# A nanobody against a cyanobacterial NTF2 domain protein

The site on this target, a nuclear transport factor 2 domain-containing protein from Cyanobacteriota, posed a problem of mixed chemistry. Aromatic and aliphatic side chains lay beside glutamates and an arginine, so a binder had to cover greasy surface while leaving charged groups either solvated or paired.

Target sequence: MIKSSQKTSPIHLTEPIIKQYFETLNQANFSETAKLFTINGILKPPFEPPIEGQEAIASYLQQEAREMILLPLEEALETMEIGHTLAEIKGKVTTALFTVNVAWIFILNYQKEIVSVEVKLLASLEELVNLKR

Starting nanobody: QVQLVESGGGVVQPGRSLRLSCAASGFTFGIFWMGWYRQAPGKQRELVASIITTDGITNYADSVKGRFTISRDNSKNTMYLQMNSLKPEDTAVYYCATLPARHPFSSKYLHWGQGTQVTVSS

All structures and effects on binding were computed rather than measured. Residues were numbered sequentially along each chain, not by an antibody scheme. Each round mutated the working design, meaning the best nanobody so far, and was judged against it.

## The hydrophobic face and its margins

Round 1 tested F29L, L99I and F105Y against the target: probable impairment. In the binder's CDR3, L99 had rested on target L97 and F98, and F105 on target P46, M68, V93, T95 and L121. F29 in CDR1 had only grazed target F47. The variant could not be placed reliably, so no single mutation could be blamed, and all were dropped.

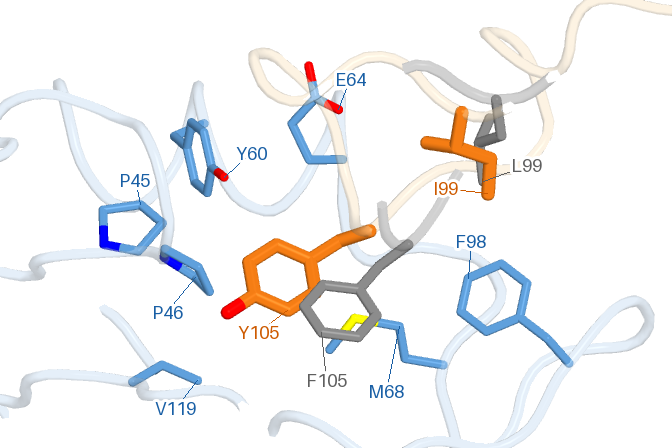
Binder F105Y and L99I near target P46, M68 and F98, with old side chains gray, new ones orange and target residues blue. Only one of the repeated predictions is pictured each time, with dashes for its possible hydrogen bonds; a bond that most other predictions lack is treated as absent in the text.

In round 2, the binder bearing D55L far outperformed the working design in predicted binding, and replaced it. The CDR2 aspartate had no stable partner, whereas leucine reached target L121 and L122. Binder F32 also traded target V100 for F47. Exchanging a charge for a hydrocarbon beside nonpolar surface probably explained the gain.

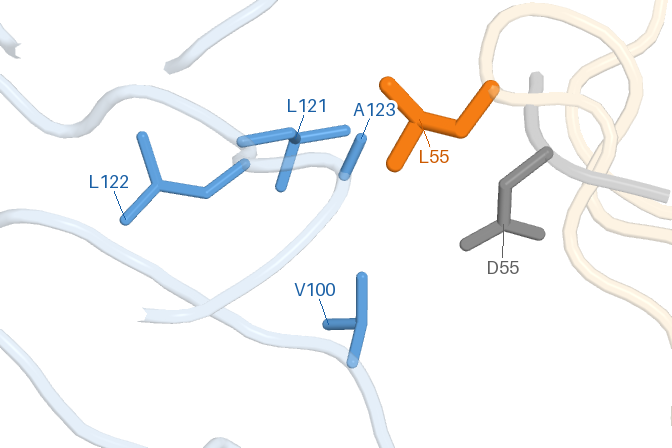
Binder D55L near target V100, L121, L122 and A123.

Round 3 flagged P104M with Y109N as probably tighter than the working design, and both CDR3 mutations were kept. Proline had touched only target F47, while the longer, flexible methionine also reached P46, F98 and L121. Binder position 109 made only glancing contact before and after. Methionine seemed the likelier contributor, but was not tested alone.

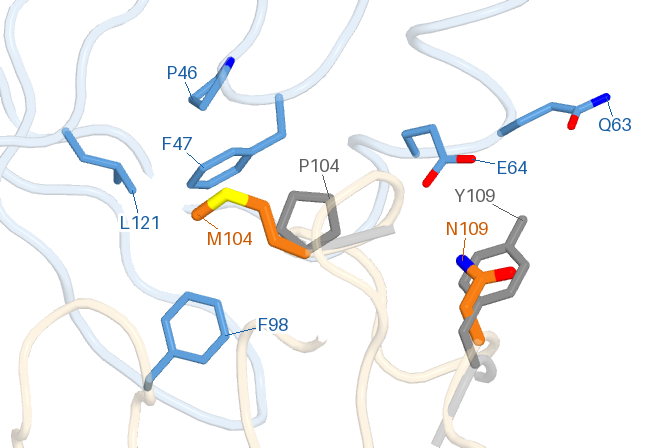
Binder P104M and Y109N near target P46, F47, E64, F98 and L121.

If F105N and L110W were made, round 4 predicted, the binder would bind far worse. F105 had nestled against target P46, M68 and V93, and CDR3's L110 against target L97. No dependable complex emerged, and the pair was discarded. A small amide may have suited the greasy patch poorly, or tryptophan may have been too bulky.

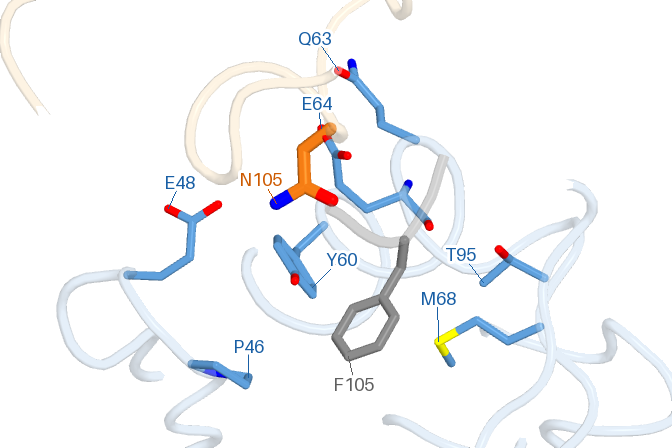
Binder F105N, overlaid on the earlier design's pose, near target P46, M68 and T95.

## CDR3 along the charged rim

With A101F, F105Y and S107R in round 5, the modelled binder appeared to bind much less tightly, and none was kept. Binder position 101 still met target F47, but tyrosine at 105 lay against target E64 and M68, having left P46 and V93. Arginine at 107 retained the backbone hydrogen bond to target E67 but lost the one made by serine's side chain. Either loss could have mattered.

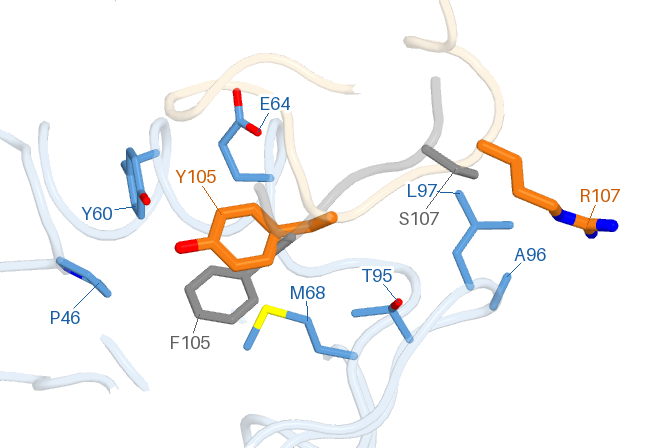
Binder F105Y and S107R near target P46, E64, M68, A96 and L97.

The bottom line on F32Y, S106D and S107G in round 6 was much poorer predicted binding. Binder F32 had contacted target F47, F98 and L121, while the serines had met target E64 and E67. The discarded variant had no trustworthy placement. A buried hydroxyl, an acid facing glutamates and a missing hydrogen bond were all plausible causes.

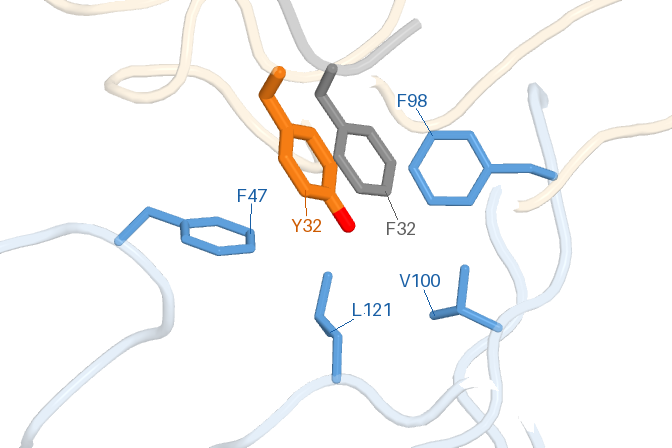
Binder F32Y near target F47, F98, V100 and L121.

Round 7 tried F29S, K108D and N109Y on the target: probable improvement, and all three were carried forward. Lysine had hydrogen-bonded to the backbone of target Q63. Aspartate instead formed a salt bridge with target R66, though near the like charge of E67. The restored tyrosine leaned on target E64, which asparagine had only brushed, and binder position 29 had no lasting contact either way. The ion pair and the ring may both have helped.

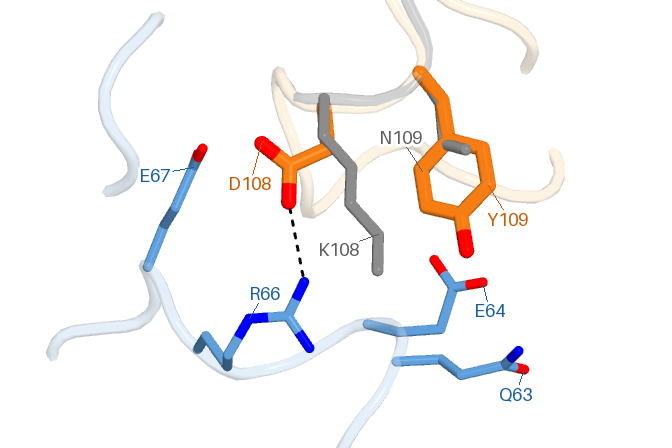
Binder K108D and N109Y near target Q63, E64, R66 and E67.

## The flanks and centre of CDR3

In round 8, the binder bearing A101M was predicted to perform much like the working design, so alanine stayed. Both side chains touched target F47, and the extra length found no new partner.

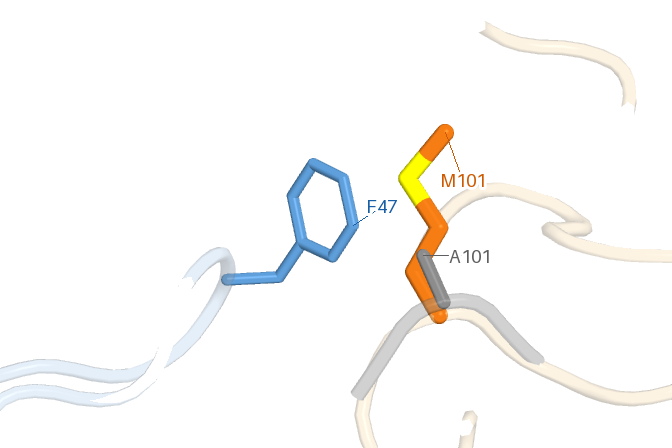
Binder A101M beside target F47.

Round 9 marked Y109R with L110S as probably looser than the working design, which stood. Arginine formed a salt bridge with target E64 but approached the positive R66, while serine gave up leucine's contact with target L97. Repulsion or lost hydrophobic cover may have outweighed the new pairing.

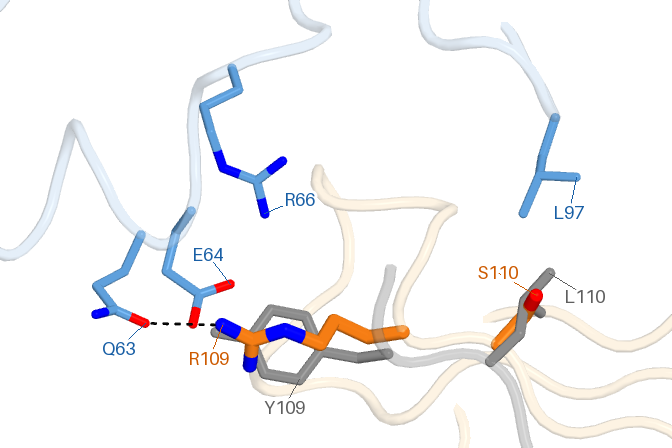
Binder Y109R and L110S near target E64, R66 and L97.

If R102F and F105N were made, as in round 10, binding was expected to be far worse, and neither was adopted. Binder R102 had lain along target E48, and F105 against target P46, M68, V93 and T95. The new binding geometry was uncertain. As in round 4, suspicion fell on losing the ring at 105, although F105N again had company.

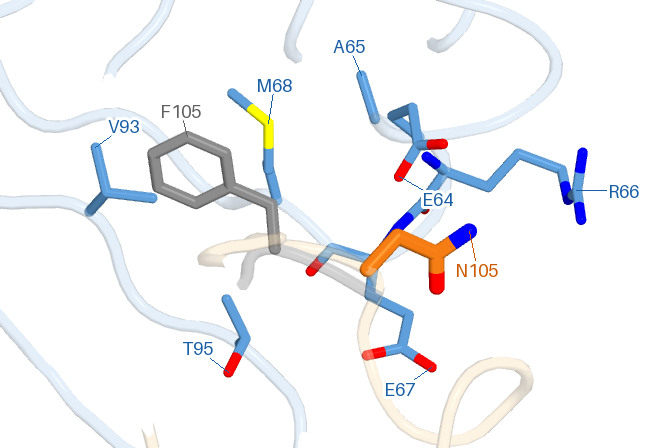
Binder F105N, superimposed on the earlier design's pose, near target M68, V93 and T95.

With Y109P alone in round 11, the binder appeared to hold less tightly in the prediction, so tyrosine remained. Proline touched target L97 instead of E64, and binder R102, F105 and S106 lost contact with target E48, T95 and E64, respectively. Its constrained backbone may have reshaped the loop.

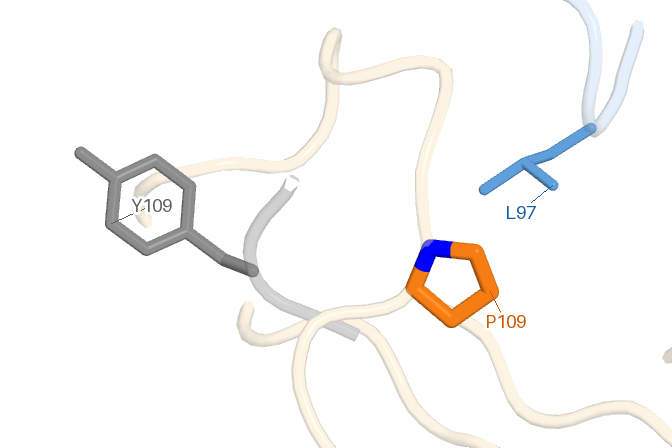
Binder Y109P beside target L97, with the old binder laid onto the new pose.

The verdict on R102S and L110F in round 12 was far poorer computed binding, and both were dropped. Serine still met target E48, and phenylalanine reached target L131 as well as L97. However, the nanobody shifted: its W33 left target L97 and F98, and its I52 left F98. New contacts elsewhere apparently did not compensate.

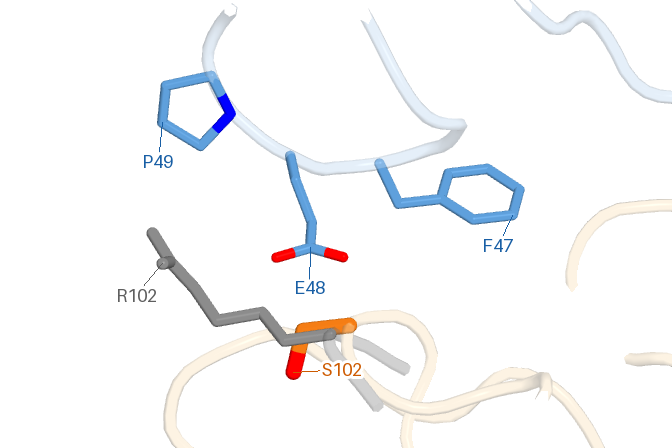
Binder R102S near target F47, E48 and P49.

Round 13 tested L99P against the target: probable severe impairment, so leucine stayed. It had only skimmed target L97 and F98, and proline still skimmed L97, a difference too small to explain the result. Binder S106 and Y109 both lost target E64, suggesting an indirect effect on the shape of CDR3.

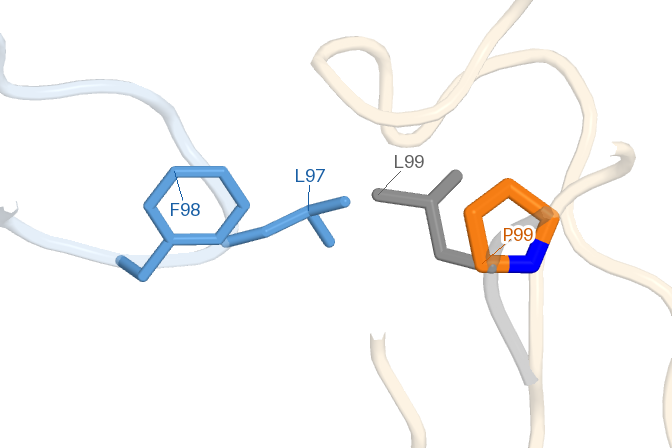
Binder L99P near target L97 and F98.

## CDR2 and CDR3 across the site

In round 14, the binder bearing I57M, H103R and S107L fell far short of the working design in predicted binding and was set aside. Methionine in CDR2 newly grazed target T99. Arginine replaced histidine's hydrogen bond to target E64 with salt bridges to E48 and E64. Leucine stayed against target E67 and L97 but lost serine's hydrogen bonding to E67, perhaps costing more than the salt bridges returned.

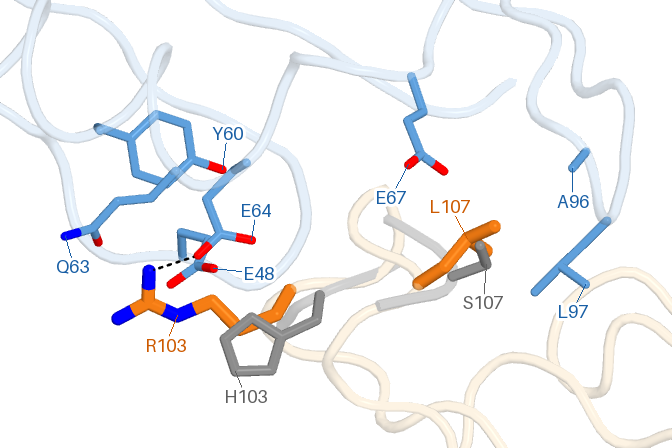
Binder S107L and H103R near target E48, E64, E67 and L97.

Round 15 flagged L55V, L99Y and F105Y as probably far looser, and the working design was unchanged. Binder L55, by then resting on target A123, was shortened, while position 99 gained bulk near target L97 and F98. The ring at 105 again acquired a hydroxyl beside a largely nonpolar patch. With no reliable complex, the cause remained unresolved.

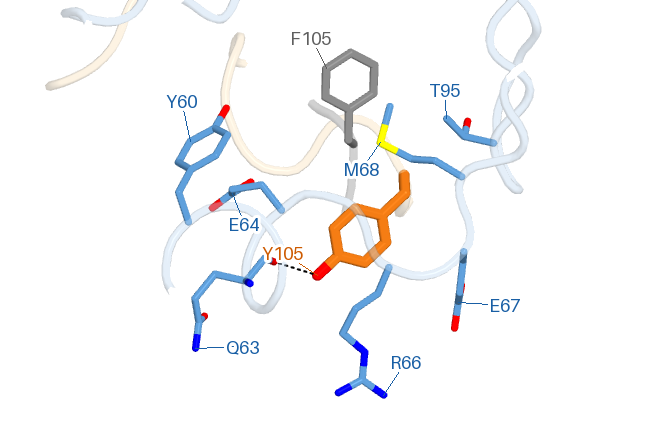
Binder F105Y near target Y60, E64, M68 and T95.

If T54I and R102Y were made, round 16 predicted, the binder would bind about equally well. Isoleucine reached target F47, where threonine had made no consistent contact. Tyrosine kept target E48 and added F47 and P49, and binder H103 gained a backbone hydrogen bond to E48. The contacts did not explain the lack of benefit, and neither mutation was kept.

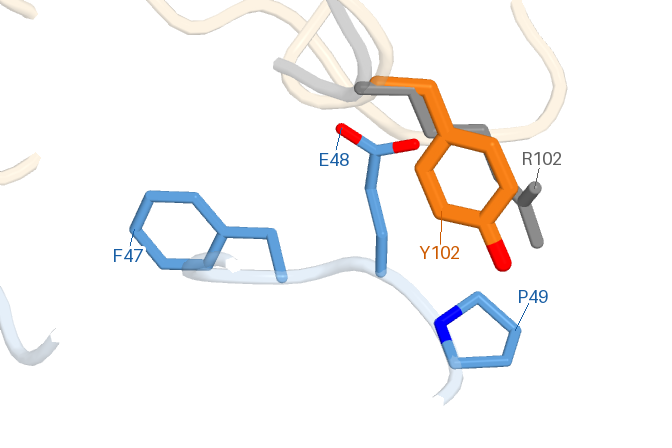
Binder R102Y near target F47, E48 and P49.

For L55D, L99I and S106R in round 17, the bottom line was much poorer modelled binding, and the set was rejected. Isoleucine sat more fully on target L97 and F98, and arginine added a hydrogen bond to the backbone of target Q63. Yet aspartate scarcely reached target A123, and binder W33 and I52 lost target L97 and F98, respectively. Undoing round 2 probably contributed.

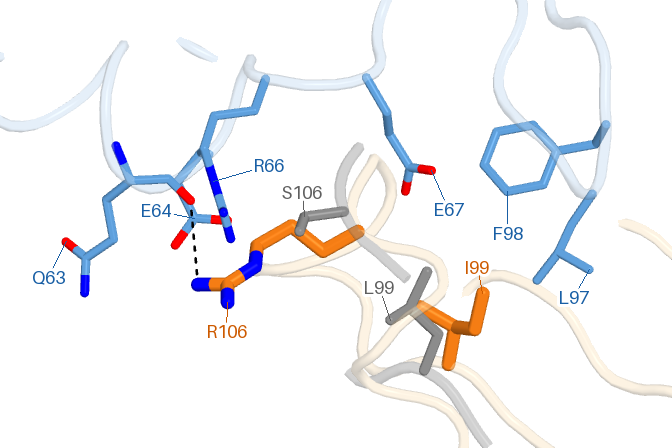
Binder S106R and L99I near target Q63, E64, L97 and F98.

Round 18's verdict on S106R with Y109F was poorer predicted binding, and neither was retained. Arginine kept serine's contact with target E64 and again bonded to the Q63 backbone. Phenylalanine lost tyrosine's hold on E64, and binder F105 left target P46. Either the bulkier arginine or the missing tyrosine hydroxyl could have unsettled the loop.

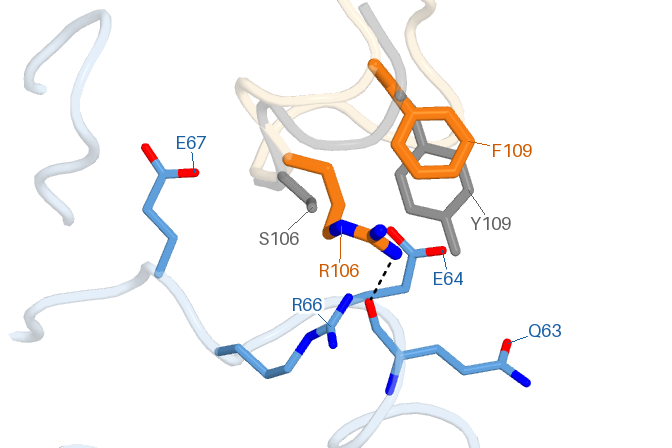
Binder S106R and Y109F near target Q63, E64, R66 and E67.

## The whole interface

The best design came from round 7 and was predicted to bind far better than the start, with a confidently modelled interface. It carried F29S, D55L, P104M and K108D, position 109 having returned to tyrosine.

Final nanobody: QVQLVESGGGVVQPGRSLRLSCAASGFTSGIFWMGWYRQAPGKQRELVASIITTLGITNYADSVKGRFTISRDNSKNTMYLQMNSLKPEDTAVYYCATLPARHMFSSDYLHWGQGTQVTVSS

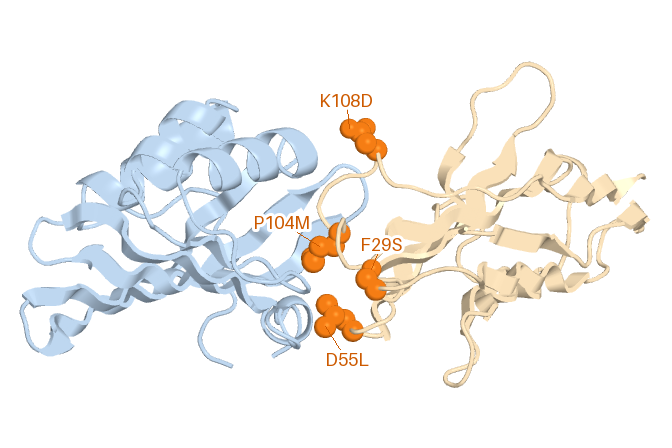
The final complex, with the target pale blue, the binder pale orange and side chains that differ from the start as orange spheres.

The predictions favored hydrophobic cover for the target's nonpolar face. Binder F32 and M104 covered target F47 and L121, binder W33, I52 and L110 shared target L97 and F98, and binder F105 lay against target P46, M68, V93 and T95. Leucine in place of aspartate at binder position 55 gave the only gain traced to a single mutation.

Along the charged rim, they favored polar partners: binder H103 and Y109 at target E64, binder S107 at target E67, and binder D108 at target R66. They disfavored proline at binder positions 99 and 109, and every variant replacing F105, S107 or L110, though those replacements always came with other mutations. Extra bulk near target F47 brought no clear benefit at binder positions 54, 101 or 102, and new salt bridges did not rescue designs that gave up existing hydrophobic contacts or hydrogen bonds.